Here is the target, a STAS domain-containing protein: MTTDPGFHYEIEKTQDDIKGRITTVTCHGRLTSEKASKFKEAIKPIIADGGKIIVDFADVSYLDSSGLGALVGVKVSALHKGLCTLDLINISDRIKDLLRLANLTKLFSS

And here is the starting binder, a nanobody, numbered sequentially rather than by an antibody scheme: EVQLVESGGGLVQAGGSLRLSCAASGSTLGILILRWYRQAPGKQRELVASIFPSGRTYYVDSVKGRFTISRDNAENTLYLQMNSLKPEDTAVYYCWDLRYLEGLEQYWGQGTQVTVSS

This is the structural model for those sequences.
Amino acid sequence: MTTDPGFHYEIEKTQDDIKGRITTVTCHGRLTSEKASKFKEAIKPIIADGGKIIVDFADVSYLDSSGLGALVGVKVSALHKGLCTLDLINISDRIKDLLRLANLTKLFSS
Amino acid sequence: EVQLVESGGGLVQAGGSLRLSCAASGSTLGILILRWYRQAPGKQRELVASIFPSGRTYYVDSVKGRFTISRDNAENTLYLQMNSLKPEDTAVYYCWDLRYLEGLEQYWGQGTQVTVSS
């Protein structure tokens, strides 16, 4: 049994008079295959509600290919939904490099 | 123009306490996430503590139990109470304010030096 708590997140919802709903998803740890699908399932209903979604990676040290796929998936779903934006912020230099190598920097540009 | 100004830093002996303040001018403090970061000489800036819109807080393990982040809306000020200070806590401390204005914007203070002597 590992002592690594793994990936986890907290969701905070705020209502702005002009901007509407703003949902902040604050993430911690390492986004890997066992957690990637849970992350997608957490974001899915937030996308369905619409509005502005901020995914904060300030405390995320690592992601693998499944984690990257999950990030792409939720971003694409938000774009497809319409009237929904998803911003990924506070990405480590390592994760920025992964996005660049995968040719995904523009997808997360905002 | 939004400005964040930290204060309360200084030289303190190990085991001592300091209270850092971050006063906002040009606007009220943001309603999303507020944070303290720190940067020791030769090291990357690291997260120290966060306070969320609900009032929930988060602390990195190295400061948990010793530091407390809080905000006072009447004073338009973010605080970091630092107790049981260690030499390892020596750093420049920065406040950080996330806002949604024209777009998503992050504001940084200029920093306040904390030096903990053994």
């Amino acid at each position: 049994m590992t002592t690594d708590p793994g990936f986890h997140y907290e969701i905070e919802k705020t209502q702005d008079d002009i901007k509407g709903r703003i949902t902040t998803v604050t993430c911690h740890g390492r986004l890997t295959s066992e957690k990637a699908s849970k992350f997608k399932e957490a974001i899915k209903p937030i996308i369905a509600d619409g509005g502005k979604i901020i995914v904060d990676f300030a405390d995320v040290s690592y992601l693998d290919s499944s984690g990257l796929g999950a990030l792409v998936g939720v971003k694409v779903s938000a774009l497809h939904k319409g009237l929904c934006t998803l911003d990924l912020i506070n990405i480590s230099d390592r994760i920025k490099d992964l996005l660049r190598l995968a040719n995904l920097t523009k997808l997360f540009s905002s | 123009e939004v400005q964040l100004v930290e204060s309360g830093g200084g030289l303190v002996q190990a085991g001592g306490s300091l209270r850092l303040s971050c006063a906002a001018s040009g606007s009220t403090l943001g309603i999303l996430i507020l944070r303290w970061y720190r940067q020791a000489p030769g090291k990357q800036r690291e997260l120290v503590a966060s306070i969320f819109p609900s009032g929930r807080t988060y602390y990195v393990d190295s400061v948990k139990g010793r530091f407390t982040i809080s905000r006072d809306n009447a004073e338009n000020t973010l605080y970091l109470q630092m107790n049981s200070l260690k030499p390892e806590d020596t750093a420049v401390y920065y406040c950080w304010d996330l806002r949604y204005l024209e777009g998503l914007e992050q504001y940084w203070g200029q920093g306040t030096q904390v030096t903990v002597s053994s």

The site lies mainly across the target's beta strands. Acidic E10, E12 and D56 and a row of threonines face the binder's CDR1 and CDR2. A greasy patch of I22, I54 and I89, bordered by K19, K52 and D87, faces CDR3. Every structure and outcome you'll meet comes from computation, not measurement. Each mutant is made from the best design so far, the incumbent, and compared with it.

We begin with P to Y at position 53, L to V at 101 and Q to F at 106. The proline rests on target E12, the leucine's backbone hydrogen-bonds to target K19, and the glutamine grazes target I89 and N90. The modelled mutant is seemingly a far weaker binder. No reliable pose emerges, and we can't single out a replacement.

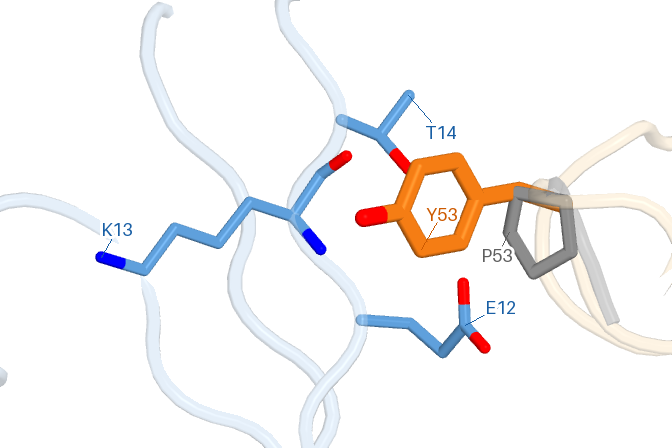
P to Y at 53, overlaid on the incumbent's pose near target E12, K13 and T14, with the old side chain gray, the new orange and the target blue. Dashes in these pictures mark polar contacts in a single prediction; a bond that most other predictions lack is treated as absent in the text.

Now take R to Q at position 99, in CDR3, where the arginine makes no lasting contact. Predicted effect on affinity: beneficial, so this becomes the incumbent. The glutamine makes none either, and binder L32 loses target T14. The contacts don't explain the gain.

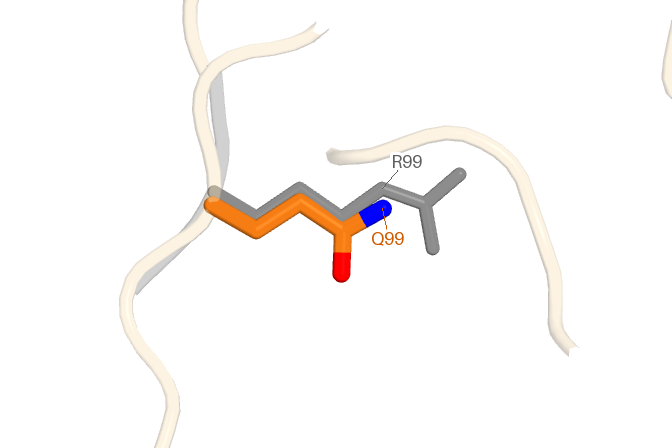
R to Q at 99, with no target residue close enough to draw.

Next come P to K at position 53, Y to D at 100 and L to S at 101. The proline and leucine meet target E12 and K19, while the tyrosine lies against target I22, K52 and I54 and hydrogen-bonds to D87. With these replacements, the binder is predicted to hold far less firmly. Its placement is uncertain; making CDR3 so much more polar may contribute.

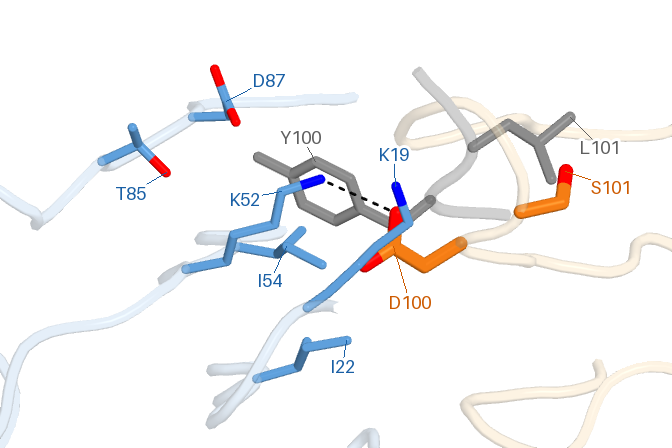
Y to D at 100 and L to S at 101, with target K19, I22, K52 and I54.

Consider S to L at position 54, L to S at 98 and L to I at 101. The serine hydrogen-bonds to target E12, L98 covers target I54 and I89, and L101 bonds to target K19. In the model, this looks like a much weaker binder, with no trustworthy pose. Losing either the hydroxyl or the greasy cover could be responsible.

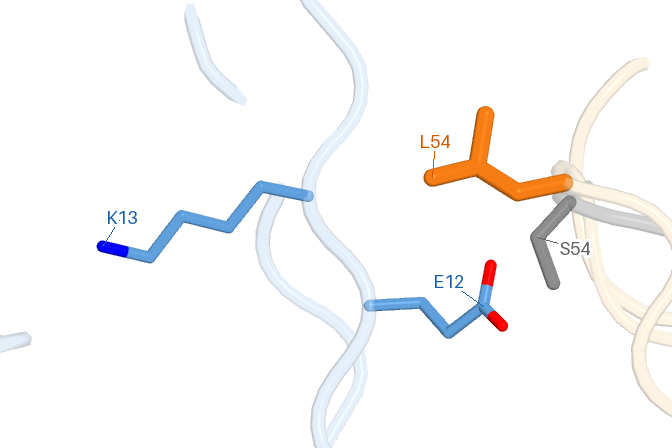
S to L at 54, with target E12 and K13.

Here L to I at position 101 is paired with L to F at 104, where the leucine sits against target I54 and D87. The expected effect on affinity is detrimental. The phenylalanine spreads onto target I22, K52 and I53, but binder Y100 loses target I54 and D87, and the isoleucine only brushes target K19. Perhaps the ring crowds its neighbour, though neither replacement is isolated.

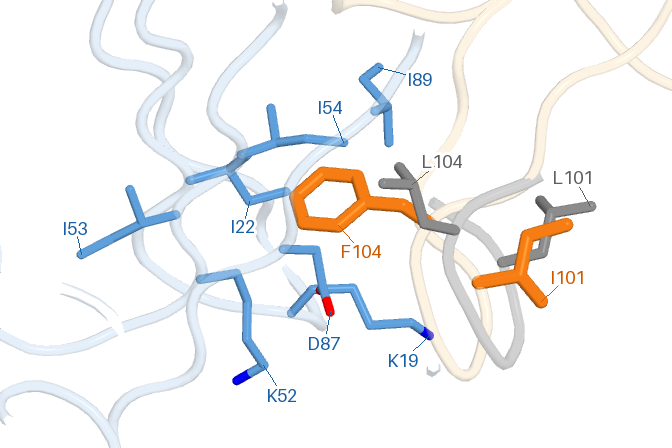
L to F at 104 and L to I at 101, with target K19, I22, I54 and D87.

What about L to D at position 104, that same leucine on target I54 and D87? The binder is predicted to grip far less firmly. The aspartate forms a salt bridge with target K52 but sits near the like charge of D87, and binder Y100 and L101 lose contacts. Repulsion and lost hydrophobic packing probably outweigh the bridge.

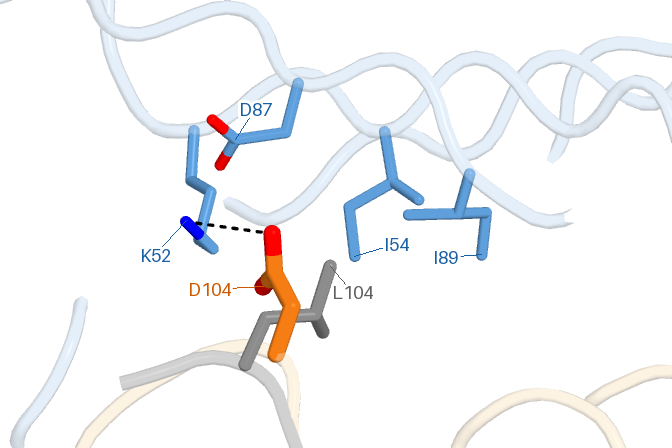
L to D at 104, with target K52, I54, D87 and I89.

Now Y to D at position 100 alone replaces the ring that meets target I22, K52, I54 and D87. As modelled, this is seemingly a weaker binder. The aspartate makes salt bridges to target K19 and K52 but leaves the isoleucines. Exposed charge pairs compete with water, which may be why they don't compensate.

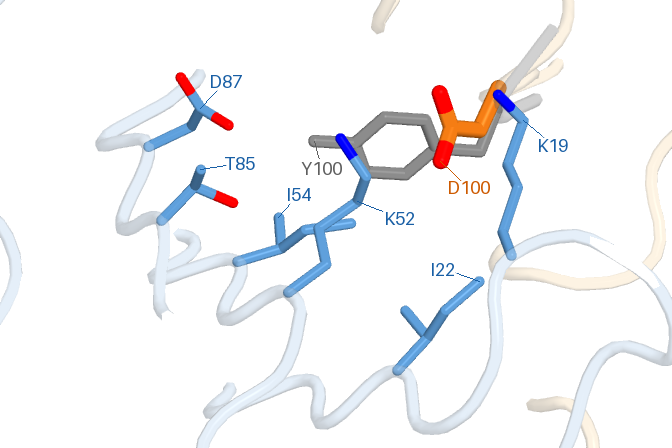
Y to D at 100, with target K19, I22, K52, I54 and D87.

Moving to CDR2, we have F to L at position 52 and P to R at 53. Both old residues touch target E12, and the phenylalanine also meets T26. Predicted effect on affinity: strongly beneficial, and this is our new incumbent. The leucine adds target E10, the arginine's backbone hydrogen-bonds to E12, and framework L47 reaches target D59. Some contacts go, including binder Y100's bond to target D87. Proline lacks a backbone NH, so removing it may help the loop settle, but the replacements share the credit.

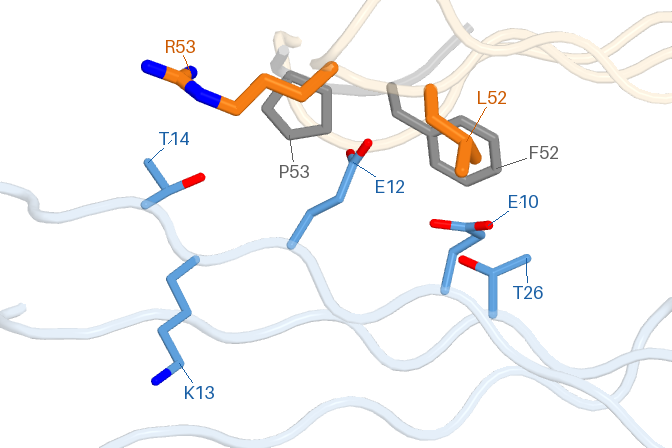
F to L at 52 and P to R at 53, with target E10, E12, T14 and T26.

Then come I to V at position 31, I to L at 33 and R to A at 53. I31 skims target T14, I33 lies on target T24 and D56, and the arginine has its backbone bond to target E12. The binder is expected to hold more firmly, so the mutant takes over. V31 still skims T14, L33 shifts to target T26, and A53 only grazes E12. Binder L32, L98 and L101 regain target T14, I54 and K19 respectively. The gain can't be apportioned, but the arginine appears dispensable.

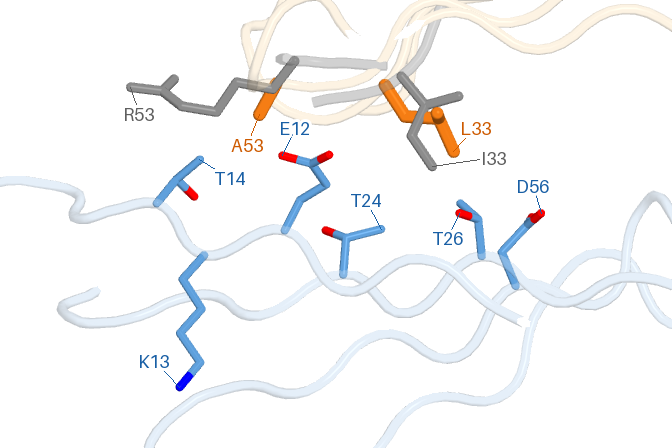
I to L at 33 and R to A at 53, with target E12, T14, T24 and T26.

Take L to A at position 32, a CDR1 leucine resting on target T14 and I22. The modelled mutant appears to be a far weaker binder, and it finds no dependable pose. A methyl group is presumably too short to fill that space.

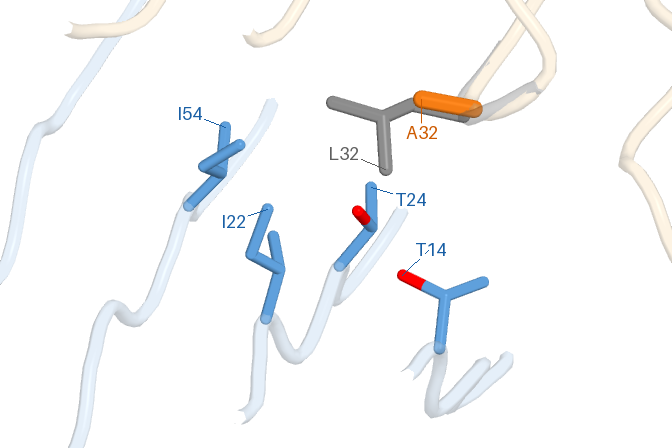
L to A at 32, overlaid on the incumbent's pose near target T14, I22 and T24.

Next are R to K at position 35, L to N at 52 and R to Y at 56. R35 forms a salt bridge with target D56, L52 lies over target E10 and E12, and R56 leans on E10. The computed effect on affinity is severely detrimental, with no convincing pose. Lysine keeps the charge but lacks arginine's forked hydrogen bonding, which is just one possible cause.

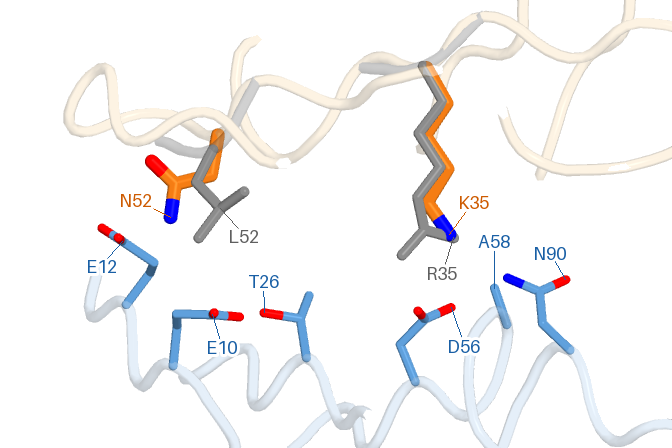
R to K at 35 and L to N at 52, overlaid on the incumbent's pose near target E10, E12 and D56.

Now pair L to E at position 52 with L to I at 104. These leucines cover target E10 and E12, and target I54 and D87, respectively. The binder is predicted to hold much less firmly, and its position is unresolved. A glutamate facing glutamates is the natural suspect, though the isoleucine may matter too.

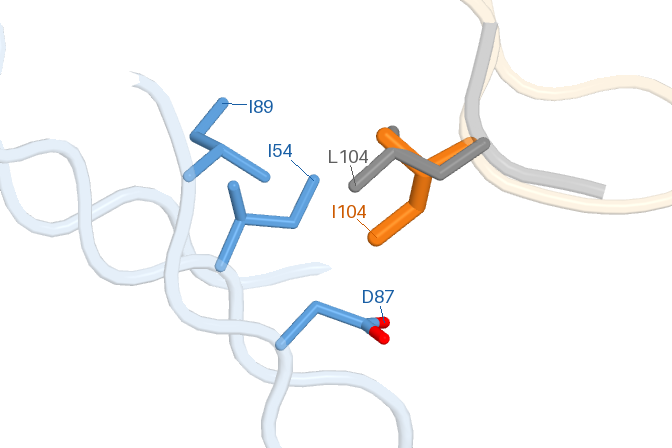
L to I at 104, overlaid on the incumbent's pose near target I54, D87 and I89.

With Q to T at position 106, we replace a glutamine that now hydrogen-bonds to target N90. In the modelled complex, this is seemingly a weaker binder. Threonine keeps no steady contact, probably for lack of reach, and a regained salt bridge from binder R56 to target E12 doesn't make up for it.

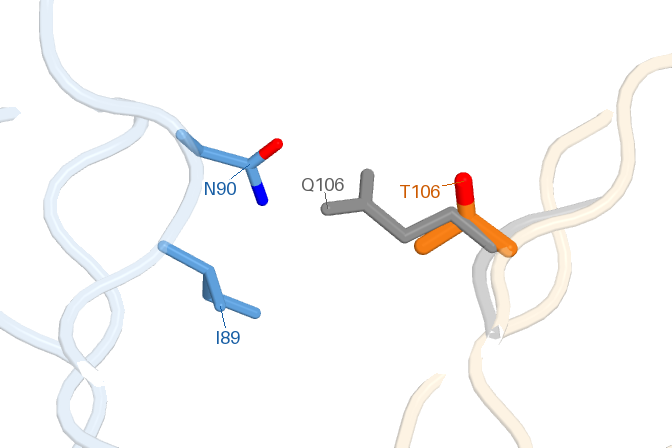
Q to T at 106, with target I89 and N90.

Consider Y to V at position 100, where the tyrosine now meets target K19, I22, K52 and I54 and again bonds to D87. Predicted effect on affinity: detrimental. Valine keeps the lysines and I22 but loses I54 and D87. Like aspartate, it may be too short.

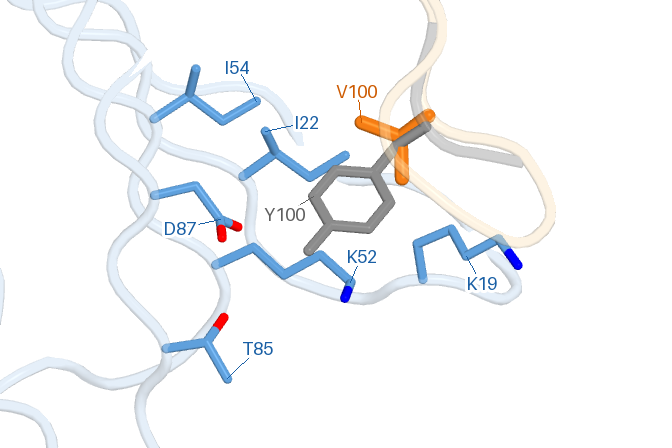
Y to V at 100, with target K19, I22, K52, I54 and D87.

What about L to Y at position 98, the leucine on target I54 and I89? The binder is expected to grip far less firmly, and no credible pose appears. The larger ring likely doesn't fit against those isoleucines.

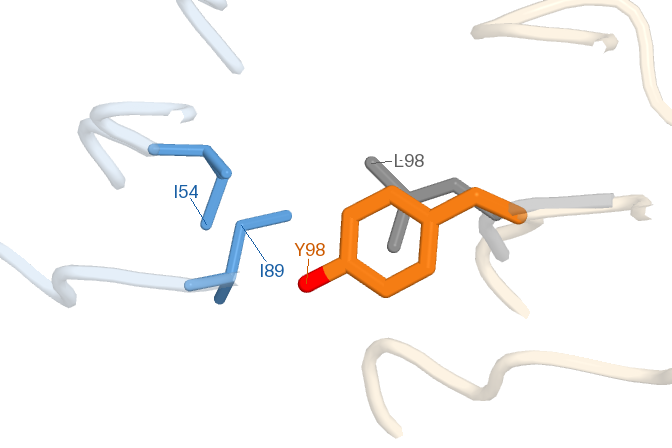
L to Y at 98, with target I54 and I89.

Here is L to G at position 34, a CDR1 residue with no persistent target contact. The model suggests a much weaker binder, lacking a reliable pose. Contacts can't explain this. The position usually points into a nanobody's core, so glycine may loosen the fold beneath L33 and R35.

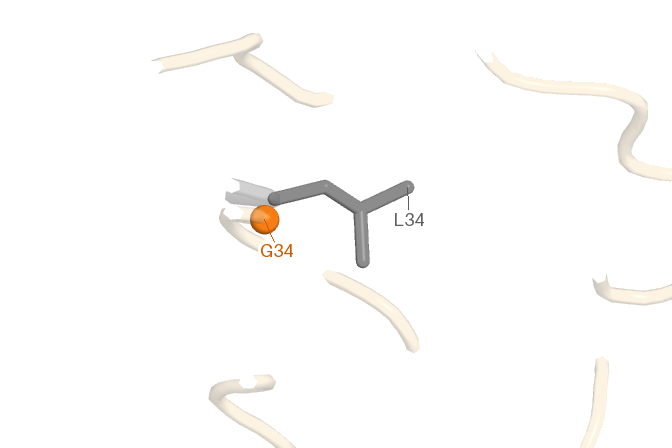
L to G at 34, with no target residue close enough to draw.

Now take Y to Q at position 100, again replacing the ring on target K19, I22, K52, I54 and D87. Effect on affinity: essentially none expected, and the incumbent stays. Glutamine keeps and loses the same partners as valine, so neither the ring nor its bond to D87 seems essential. A longer, neutral side chain may be enough.

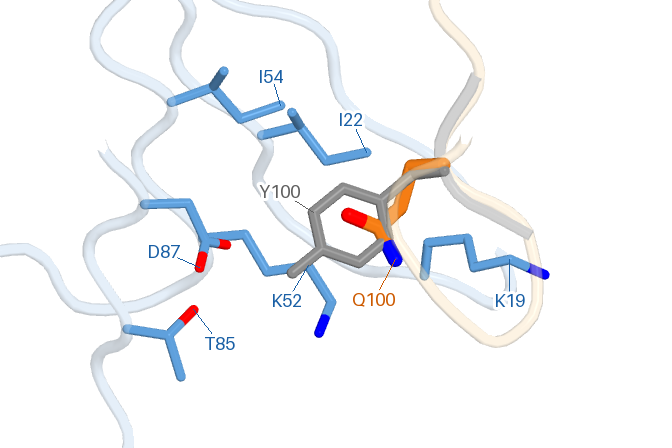
Y to Q at 100, with target K19, I22, K52, I54 and D87.

Next we combine L to F at position 32, A to P at 53 and Y to F at 100. The leucine meets target T14 and I22, the alanine grazes target E12 and T14, and the tyrosine's hydroxyl reaches target D87. The binder is predicted to hold far less firmly, with its placement in doubt. Given the glutamine result, bulk at 32 or the restored proline seems a likelier cause than the missing hydroxyl.

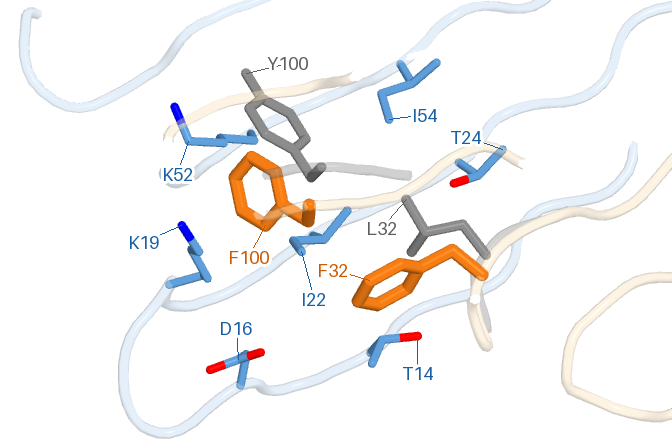
Y to F at 100 and L to F at 32, with target T14, K19, I22 and I54.

Then take R to T at position 35 and L to I at 52, residues that pair with target D56 and cover target E10 and E12, respectively. The modelled mutant is seemingly a far weaker binder, with no settled pose. Threonine cannot form the salt bridge, a plausible cause, though the branched isoleucine could also fit poorly.

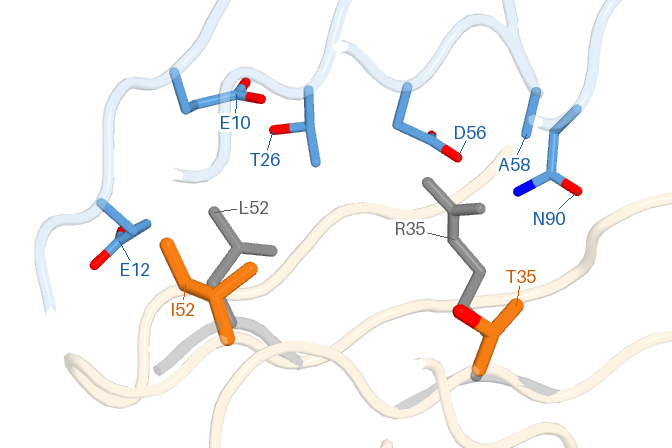
L to I at 52 and R to T at 35, overlaid on the incumbent's pose near target E10, E12 and D56.

That leaves the incumbent as the best design overall: EVQLVESGGGLVQAGGSLRLSCAASGSTLGVLLLRWYRQAPGKQRELVASILASGRTYYVDSVKGRFTISRDNAENTLYLQMNSLKPEDTAVYYCWDLQYLEGLEQYWGQGTQVTVSS

It carries I to V at position 31, I to L at 33, F to L at 52, P to A at 53 and R to Q at 99. Its interface is confidently modelled, and it is predicted to bind far better than the start.

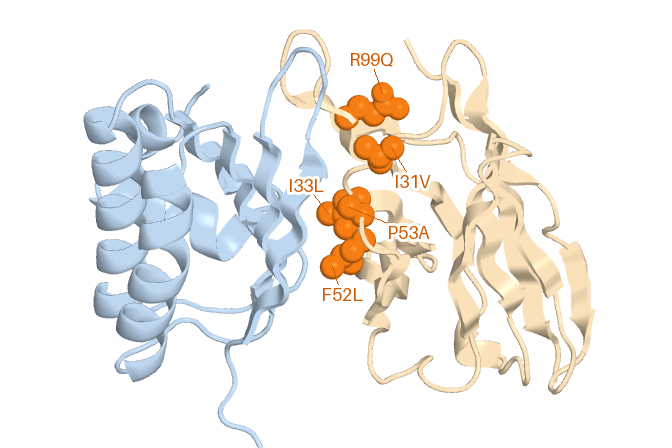
The final complex, target pale blue and binder pale orange, with side chains that differ from the start as orange spheres.

So what does this target want? The predictions favor leucines at binder positions 32, 98 and 104, covering target I22, I54 and I89. They favor a long, neutral residue at 100, tyrosine or glutamine, and glutamines at 99 and 106, the latter reaching target N90. On the acidic side, they favor keeping R35 against target D56, and L52 and S54 against E12, with no proline between them, though that evidence comes from combined replacements. They argue against shrinking 32 or 34, putting a ring at 98, and trading packing for aspartate at 100 or 104, even when it earns a salt bridge.